Client: My target is peptide deformylase from a Candidatus Parcubacteria bacterium, and my binder is an 84-residue minibinder.

Target: MKSLPLIPRDDPTLHQLSREVPDPRAPEIHQLIRDMQLTMRVKEGVGLAAPQVGQPLNIFVIDREFVDADRKRQSRWARWFPKQVPAVYINPELVRRSGDVVLLEEGCLSVPGVFGLVPRWEKVTLKAQDQNGRRFRVRASGLLAHVLQHEMDHLAGQLFTEKVKKYTTRK

Starting binder: MEYKERKIKFRGYSFIIQLVGNSIFITAKGPDGIIKLVPINLDIIRELKSKEEKIKEIEKRLEKRFDDPEVIKKLASIILELLQ

Here is the predicted structure of the unmutated complex.
């Protein structure tokens, strides 16, 4: 397991459609996922998509601790009723968008030092597979909804800077 | 899983600082009304041998998101307290 280098923001891999993973159980897929999780952790990302490490595959990972912190901040009940969310998303599909469009500050490990307000759907439902090939569904709101939409954009070859309404930090 | 929380107001900011497992999560509402979400991973920080080294590393991470040295110093102190 090793931290992987992030590719440059202008690399074609970040600007093209990622491809489906035919076998989520393949050893090379599991190794990539482990390396992505370490990379995300070391670089302090809340999420990381495979294109960001030069792999144009429909995979992203999220840091559940940061997502859980957001839930607990917004709801006293979340402190007594924890909700587990998957950390690994293979062949994900956004199947529902609902609620208002809300602005939240986003940054990206592939665009260091740049932050801005990005409009995202308040609530989303996403289908995906885990690393054992099992299908699951996540209904998300708050930080998780923003993270899922951000990572789905990466798989579609889009950076958050294409959607920023107002930049909030320079450099 | 370990959870600690501090809420403070300091120099025009409202902060919520959360320890969740091995991560710090700062929610900061500044004087401009913009909400910043700042993750800090504690993996390396906990392995540093002295409080001085820990504060220095925490401040280095905070400098990426905050410009006011007094805010950085205050947040680093609170984070170190949460690590106990």
């Amino acid at each position: 397991m090793k931290s992987l280098p992030l590719i440059p923001r202008d690399d074609p891999t970040l600007h093209q459609l990622s491809r489906e993973v035919p076998d989520p159980r393949a050893p090379e897929i599991h190794q990539l996922i482990r390396d992505m999780q370490l990379t995300m952790r070391v670089k302090e990302g809340v999420g990381l998509a495979a294109p960001q490490v030069g792999q144009p595959l429909n995979i992203f990972v999220i840091d559940r601790e940061f997502v859980d912190a957001d839930r607990k901040r917004q709801s006293r009940w979340a402190r007594w009723f924890p909700k587990q969310v998957p950390a690994v998303y293979i062949n994900p599909e956004l199947v529902r968008r609902s609620g208002d469009v809300v602005l939240l500050e986003e940054g990206c490990l592939s665009v260091p030092g740049v932050f801005g307000l990005v409009p995202r759907w308040e609530k989303v439902t996403l289908k995906a597979q885990d690393q054992n090939g099992r299908r699951f569904r996540v209904r998300a709101s708050g930080l998780l909804a923003h993270v899922l939409q951000h990572e789905m954009d990466h798989l579609a070859g889009q950076l958050f800077t294409e959607k920023v309404k107002k930049y909030t930090t320079r450099k | 899983m370990e959870y600690k929380e501090r809420k403070i107001k300091f120099r025009g900011y409202s902060f919520i600082i959360q320890l969740v497992g091995n991560s710090i999560f700062i929610t900061a509402k500044g004087p401009d009304g913009i909400i910043k979400l700042v993750p800090i991973n504690l993996d390396i920080i906990r392995e540093l041998k002295s409080k001085e080294e820990k504060i220095k590393e925490i401040e280095k991470r905070l400098e990426k998101r905050f410009d006011d040295p007094e805010v950085i110093k205050k947040l680093a102190s609170i984070i170190l307290e949460l690590l106990q």

Where do they meet?

Consultant: The binder's sheet and helices face a charged target surface that includes R41, E44, E65, R73 and E105, alongside nonpolar V46, F66 and L143. Every structure and binding effect here is computed, not measured.

Client: Binder G21, in a loop, grazes target E65. Is binding better with G to R at position 21?

Consultant: No, it is predicted to be about the same. The arginine lies against target E65 and pairs with D68, but contacts lost elsewhere may offset that. The starting design remains the baseline, our best so far.

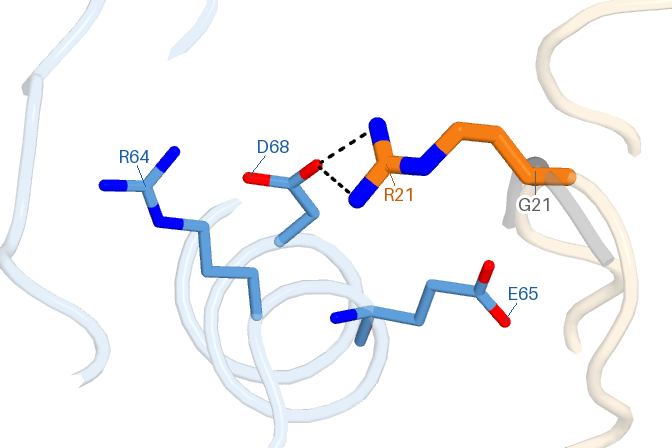
G to R at position 21 near target R64, E65 and D68, with the old side chain gray, the new orange and target residues blue. Each close-up shows one of several predicted models, with close polar atoms joined by dashes; the description keeps to bonds found in a majority of the models.

Client: Binder Y3, on the first strand, rests against target K72 and R79. Suppose we introduce Y to P at position 3?

Consultant: Predicted binding weakens greatly. Proline makes no lasting target contact, and binder E5 loses its salt bridge to target R79. The missing ring probably matters, and proline also suits strands poorly.

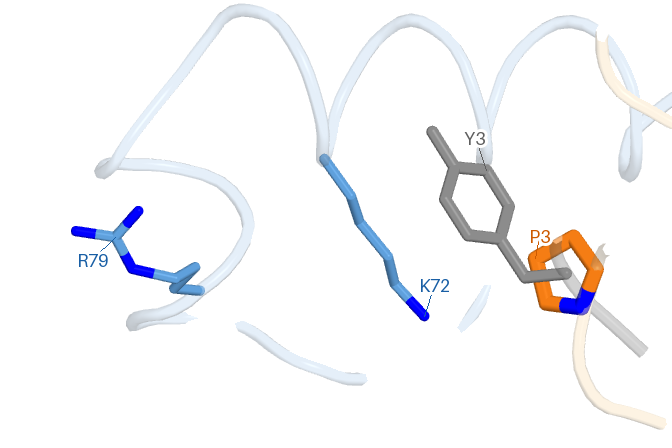
Y to P at position 3, with target K72 and R79.

Client: Does Y to M at position 3, replacing that same ring, enhance binding?

Consultant: No, it sharply reduces predicted binding. Methionine only brushes target A69, and the same salt bridge disappears. Since methionine tolerates strands, this suggests the flat aromatic face is what suits those long, positive side chains.

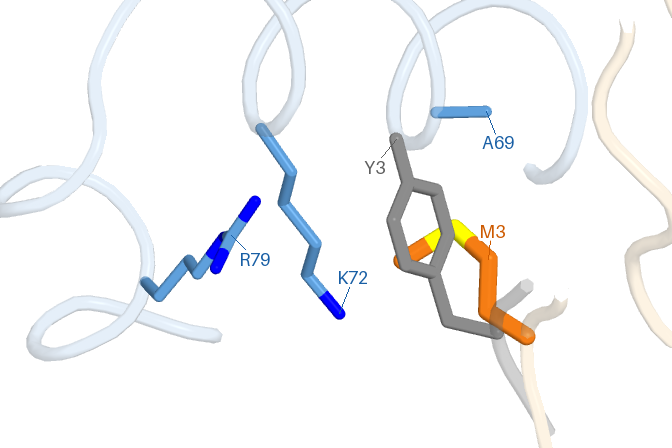
Y to M at position 3, with target A69, K72 and R79.

Client: Binder S23, on the third strand, hydrogen-bonds to target R41 and E65 and touches F66. Is binding better with S to E at position 23?

Consultant: No, the prediction is far worse, with no reliable binding arrangement. A longer, negative side chain may crowd this spot and repel target E65.

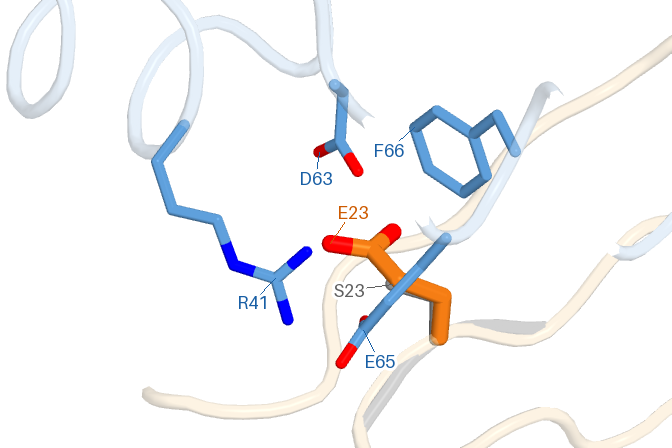
S to E at position 23, overlaid on the earlier design's pose, with target R41, D63, E65 and F66.

Client: Binder D43, in the first helix, forms a salt bridge with target R41. What would happen with D to Q at position 43?

Consultant: Binding is expected to weaken greatly. Glutamine holds no steady target contact, and the binder shifts. The charge pair probably helps fix its position.

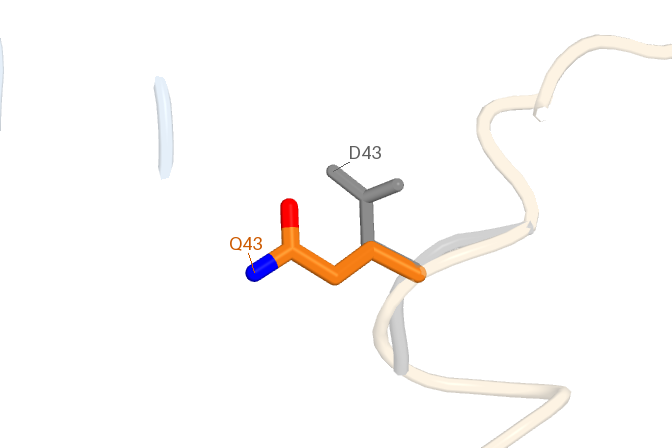
D to Q at position 43, with the old binder overlaid on the new pose.

Client: Binder F25, on the third strand, contacts target F66, A69, D70 and L143. Does F to D at position 25 enhance binding?

Consultant: No, predicted binding falls steeply, and the binder's placement becomes uncertain. Aspartate probably fails to cover this largely nonpolar patch, while bringing negative charge near target D70.

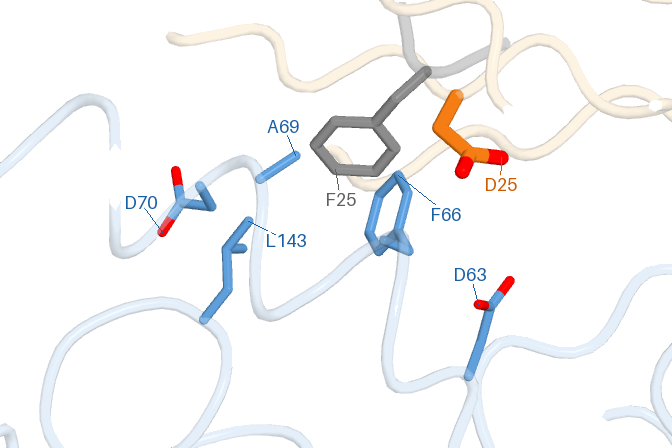
F to D at position 25, with target D63, F66, A69, D70 and L143.

Client: Binder K36, on the fourth strand, pairs with target E105 and hydrogen-bonds to T169. Is binding better with K to L at position 36?

Consultant: No, it is modelled as far worse, without a dependable docking position. Leucine can make neither polar interaction, which likely explains the loss.

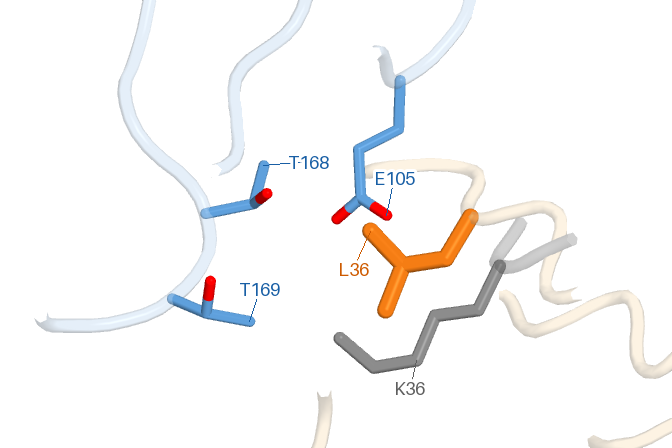
K to L at position 36, with target E105, T168 and T169.

Client: Next door, binder I35 barely reaches target E105. Suppose we make it I to V at position 35?

Consultant: Little change is predicted. Valine is just as marginal a contact, so the removed carbon seems unimportant. The baseline is still the starting design.

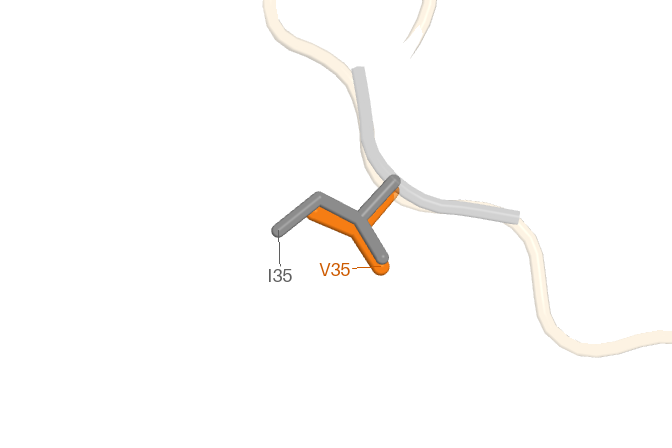
I to V at position 35.

Client: Binder T27, on the third strand, lies against target R73 and hydrogen-bonds to it. Does T to V at position 27 enhance binding?

Consultant: Yes, it enhances predicted binding, and this candidate becomes the baseline. Valine still touches target R73 and adds L143, while binder Q18 now hydrogen-bonds to R73. A nonpolar group probably suits the space between the leucine and the arginine's hydrocarbon stem better than a hydroxyl does.

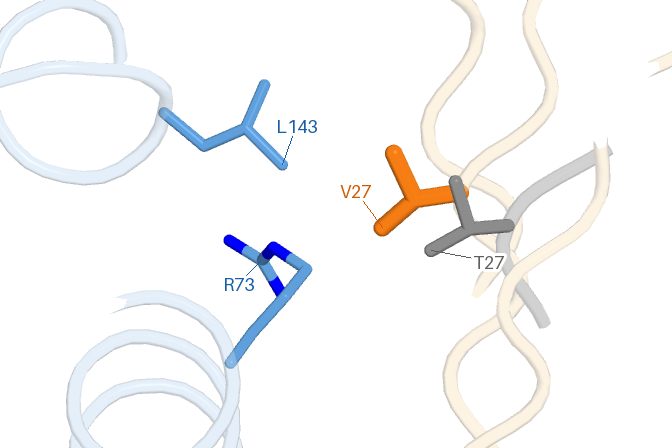
T to V at position 27, with target R73 and L143.

Client: Binder Y3 still leans on target K72 and R79. Is binding better with Y to E at position 3?

Consultant: No, it is predicted to be far worse. Glutamate scarcely meets target K72, and binder E5 again loses R79. Opposite charge apparently cannot replace the ring's packing.

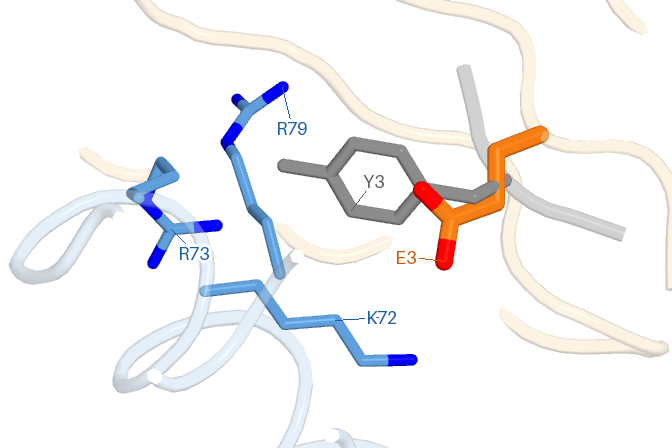
Y to E at position 3, with target K72, R73 and R79.

Client: Binder P39, on the fourth strand, touches target V46. What would happen with P to K at position 39?

Consultant: Predicted binding improves, so this substitution joins V27 in the baseline. Lysine lies along target E44 and V46, hydrogen-bonds to the G45 backbone and forms a salt bridge with D63. Reaching this acidic area likely outweighs the hydrogen bonds lost by binder N22 and S23, including those to target R41.

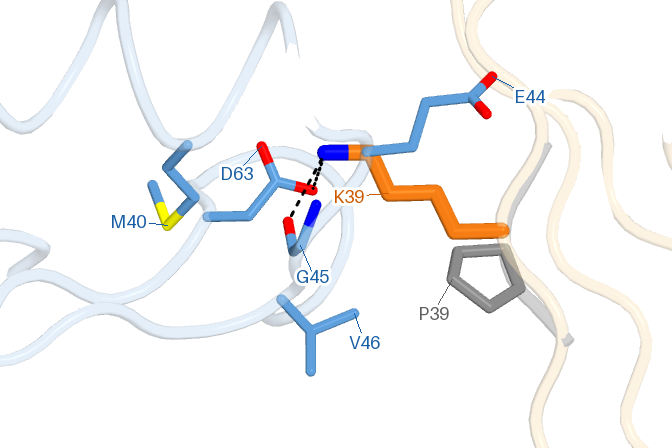
P to K at position 39, with target M40, E44, G45, V46 and D63.

Client: Binder V27 sits against target R73 and L143. Does V to L at position 27 enhance binding?

Consultant: No, predicted binding is essentially unaltered. Leucine keeps target R73 but loses L143, so being nonpolar may matter more than that particular contact. Valine stays.

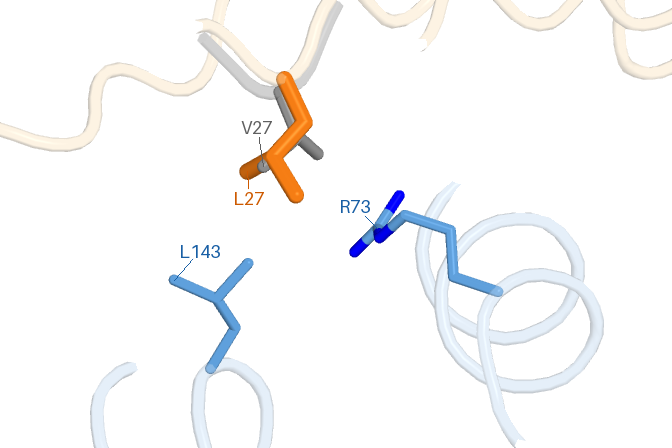
V to L at position 27, with target R73 and L143.

Client: In this baseline, binder F25 contacts target E65, F66 and A69. Is binding better with F to K at position 25?

Consultant: No, the prediction is far worse. Lysine touches target F66 and pairs with D63, but binder Y3 and E5 lose their hold on the target. As with aspartate, charge seems a poor replacement for the ring.

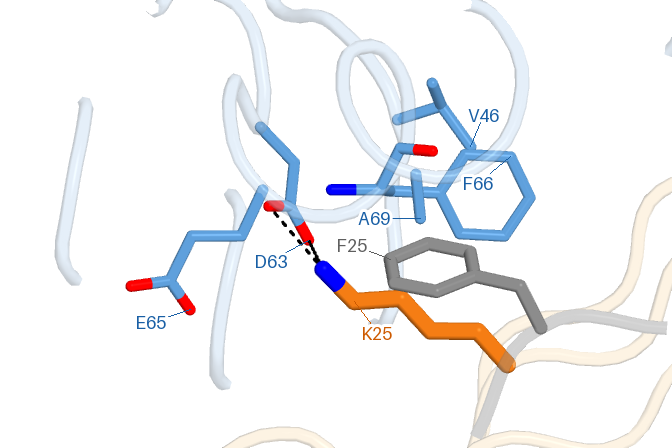
F to K at position 25, with target V46, D63, E65, F66 and A69.

Client: Suppose we introduce F to W at position 25, against those same target residues?

Consultant: Binding is expected to weaken, though less drastically. Tryptophan keeps those contacts and adds target V46 and D63, but binder K39 loses V46 and Y3 loses R79. The larger ring may displace its neighbours.

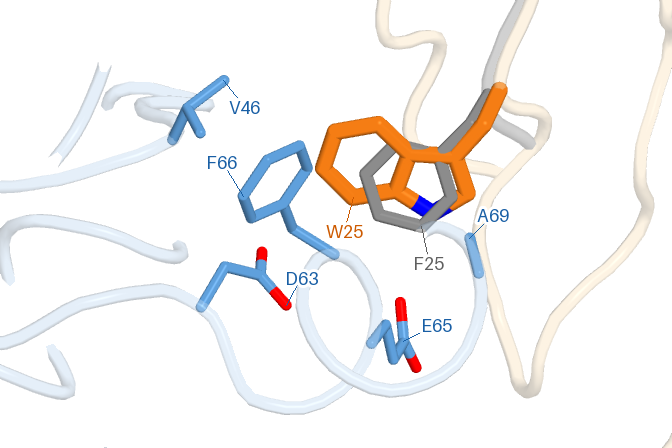
F to W at position 25, with target V46, D63, E65, F66 and A69.

Client: Binder D67, in a loop, forms a salt bridge with target R170. Does D to E at position 67 enhance binding?

Consultant: No, computed binding is about the same. Glutamate keeps the salt bridge, so either length seems adequate. The baseline keeps aspartate.

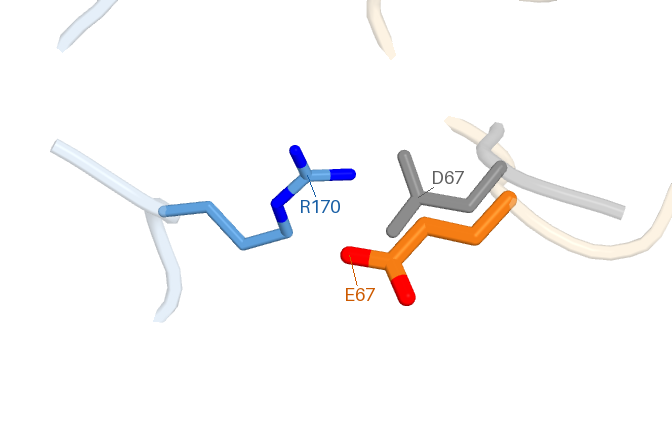
D to E at position 67, with target R170.

Client: Binder M1, at the chain's tip, skims target E65 and D68. Is binding better with M to L at position 1?

Consultant: No, it is predicted to be about the same. Leucine only grazes target D68, suggesting this end contributes little. Methionine stays.

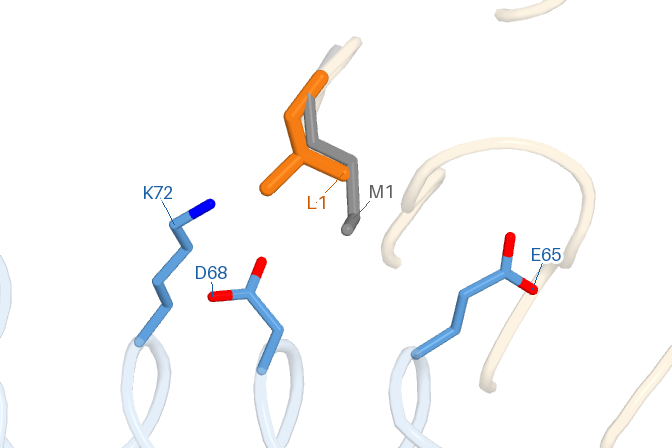
M to L at position 1, with target E65, D68 and K72.

Client: Which design is best overall?

Consultant: The one combining T to V at position 27 with P to K at position 39. It is predicted to bind far better than the start, with a confidently modelled interface.

Final binder: MEYKERKIKFRGYSFIIQLVGNSIFIVAKGPDGIIKLVKINLDIIRELKSKEEKIKEIEKRLEKRFDDPEVIKKLASIILELLQ

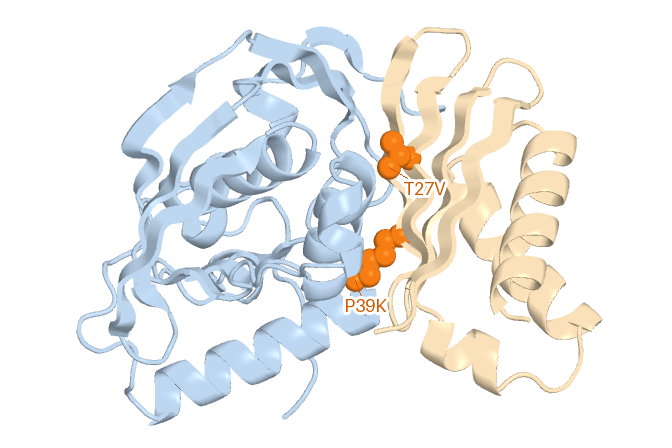
The final complex, with the target pale blue, the binder pale orange and the substituted side chains as orange spheres.

Client: What does this target want from a binder?

Consultant: The predictions favor aromatic rings at two binder positions: tyrosine at 3 against target K72 and R79, and phenylalanine at 25 over F66 and A69. They favor valine or leucine at 27 beside target R73, and a small serine at 23 bonding to E65. Charges do well with matching target partners: binder K36 with E105, K39 with D63, and D43 with R41. Binder positions 1, 21, 35 and 67 tolerate the substitutions tried.

The predictions argue against removing the ring at 3, putting charge or extra bulk at 25, placing glutamate at 23, or neutralizing 36 or 43. A new salt bridge alone is no assurance of a gain, particularly when established contacts give way.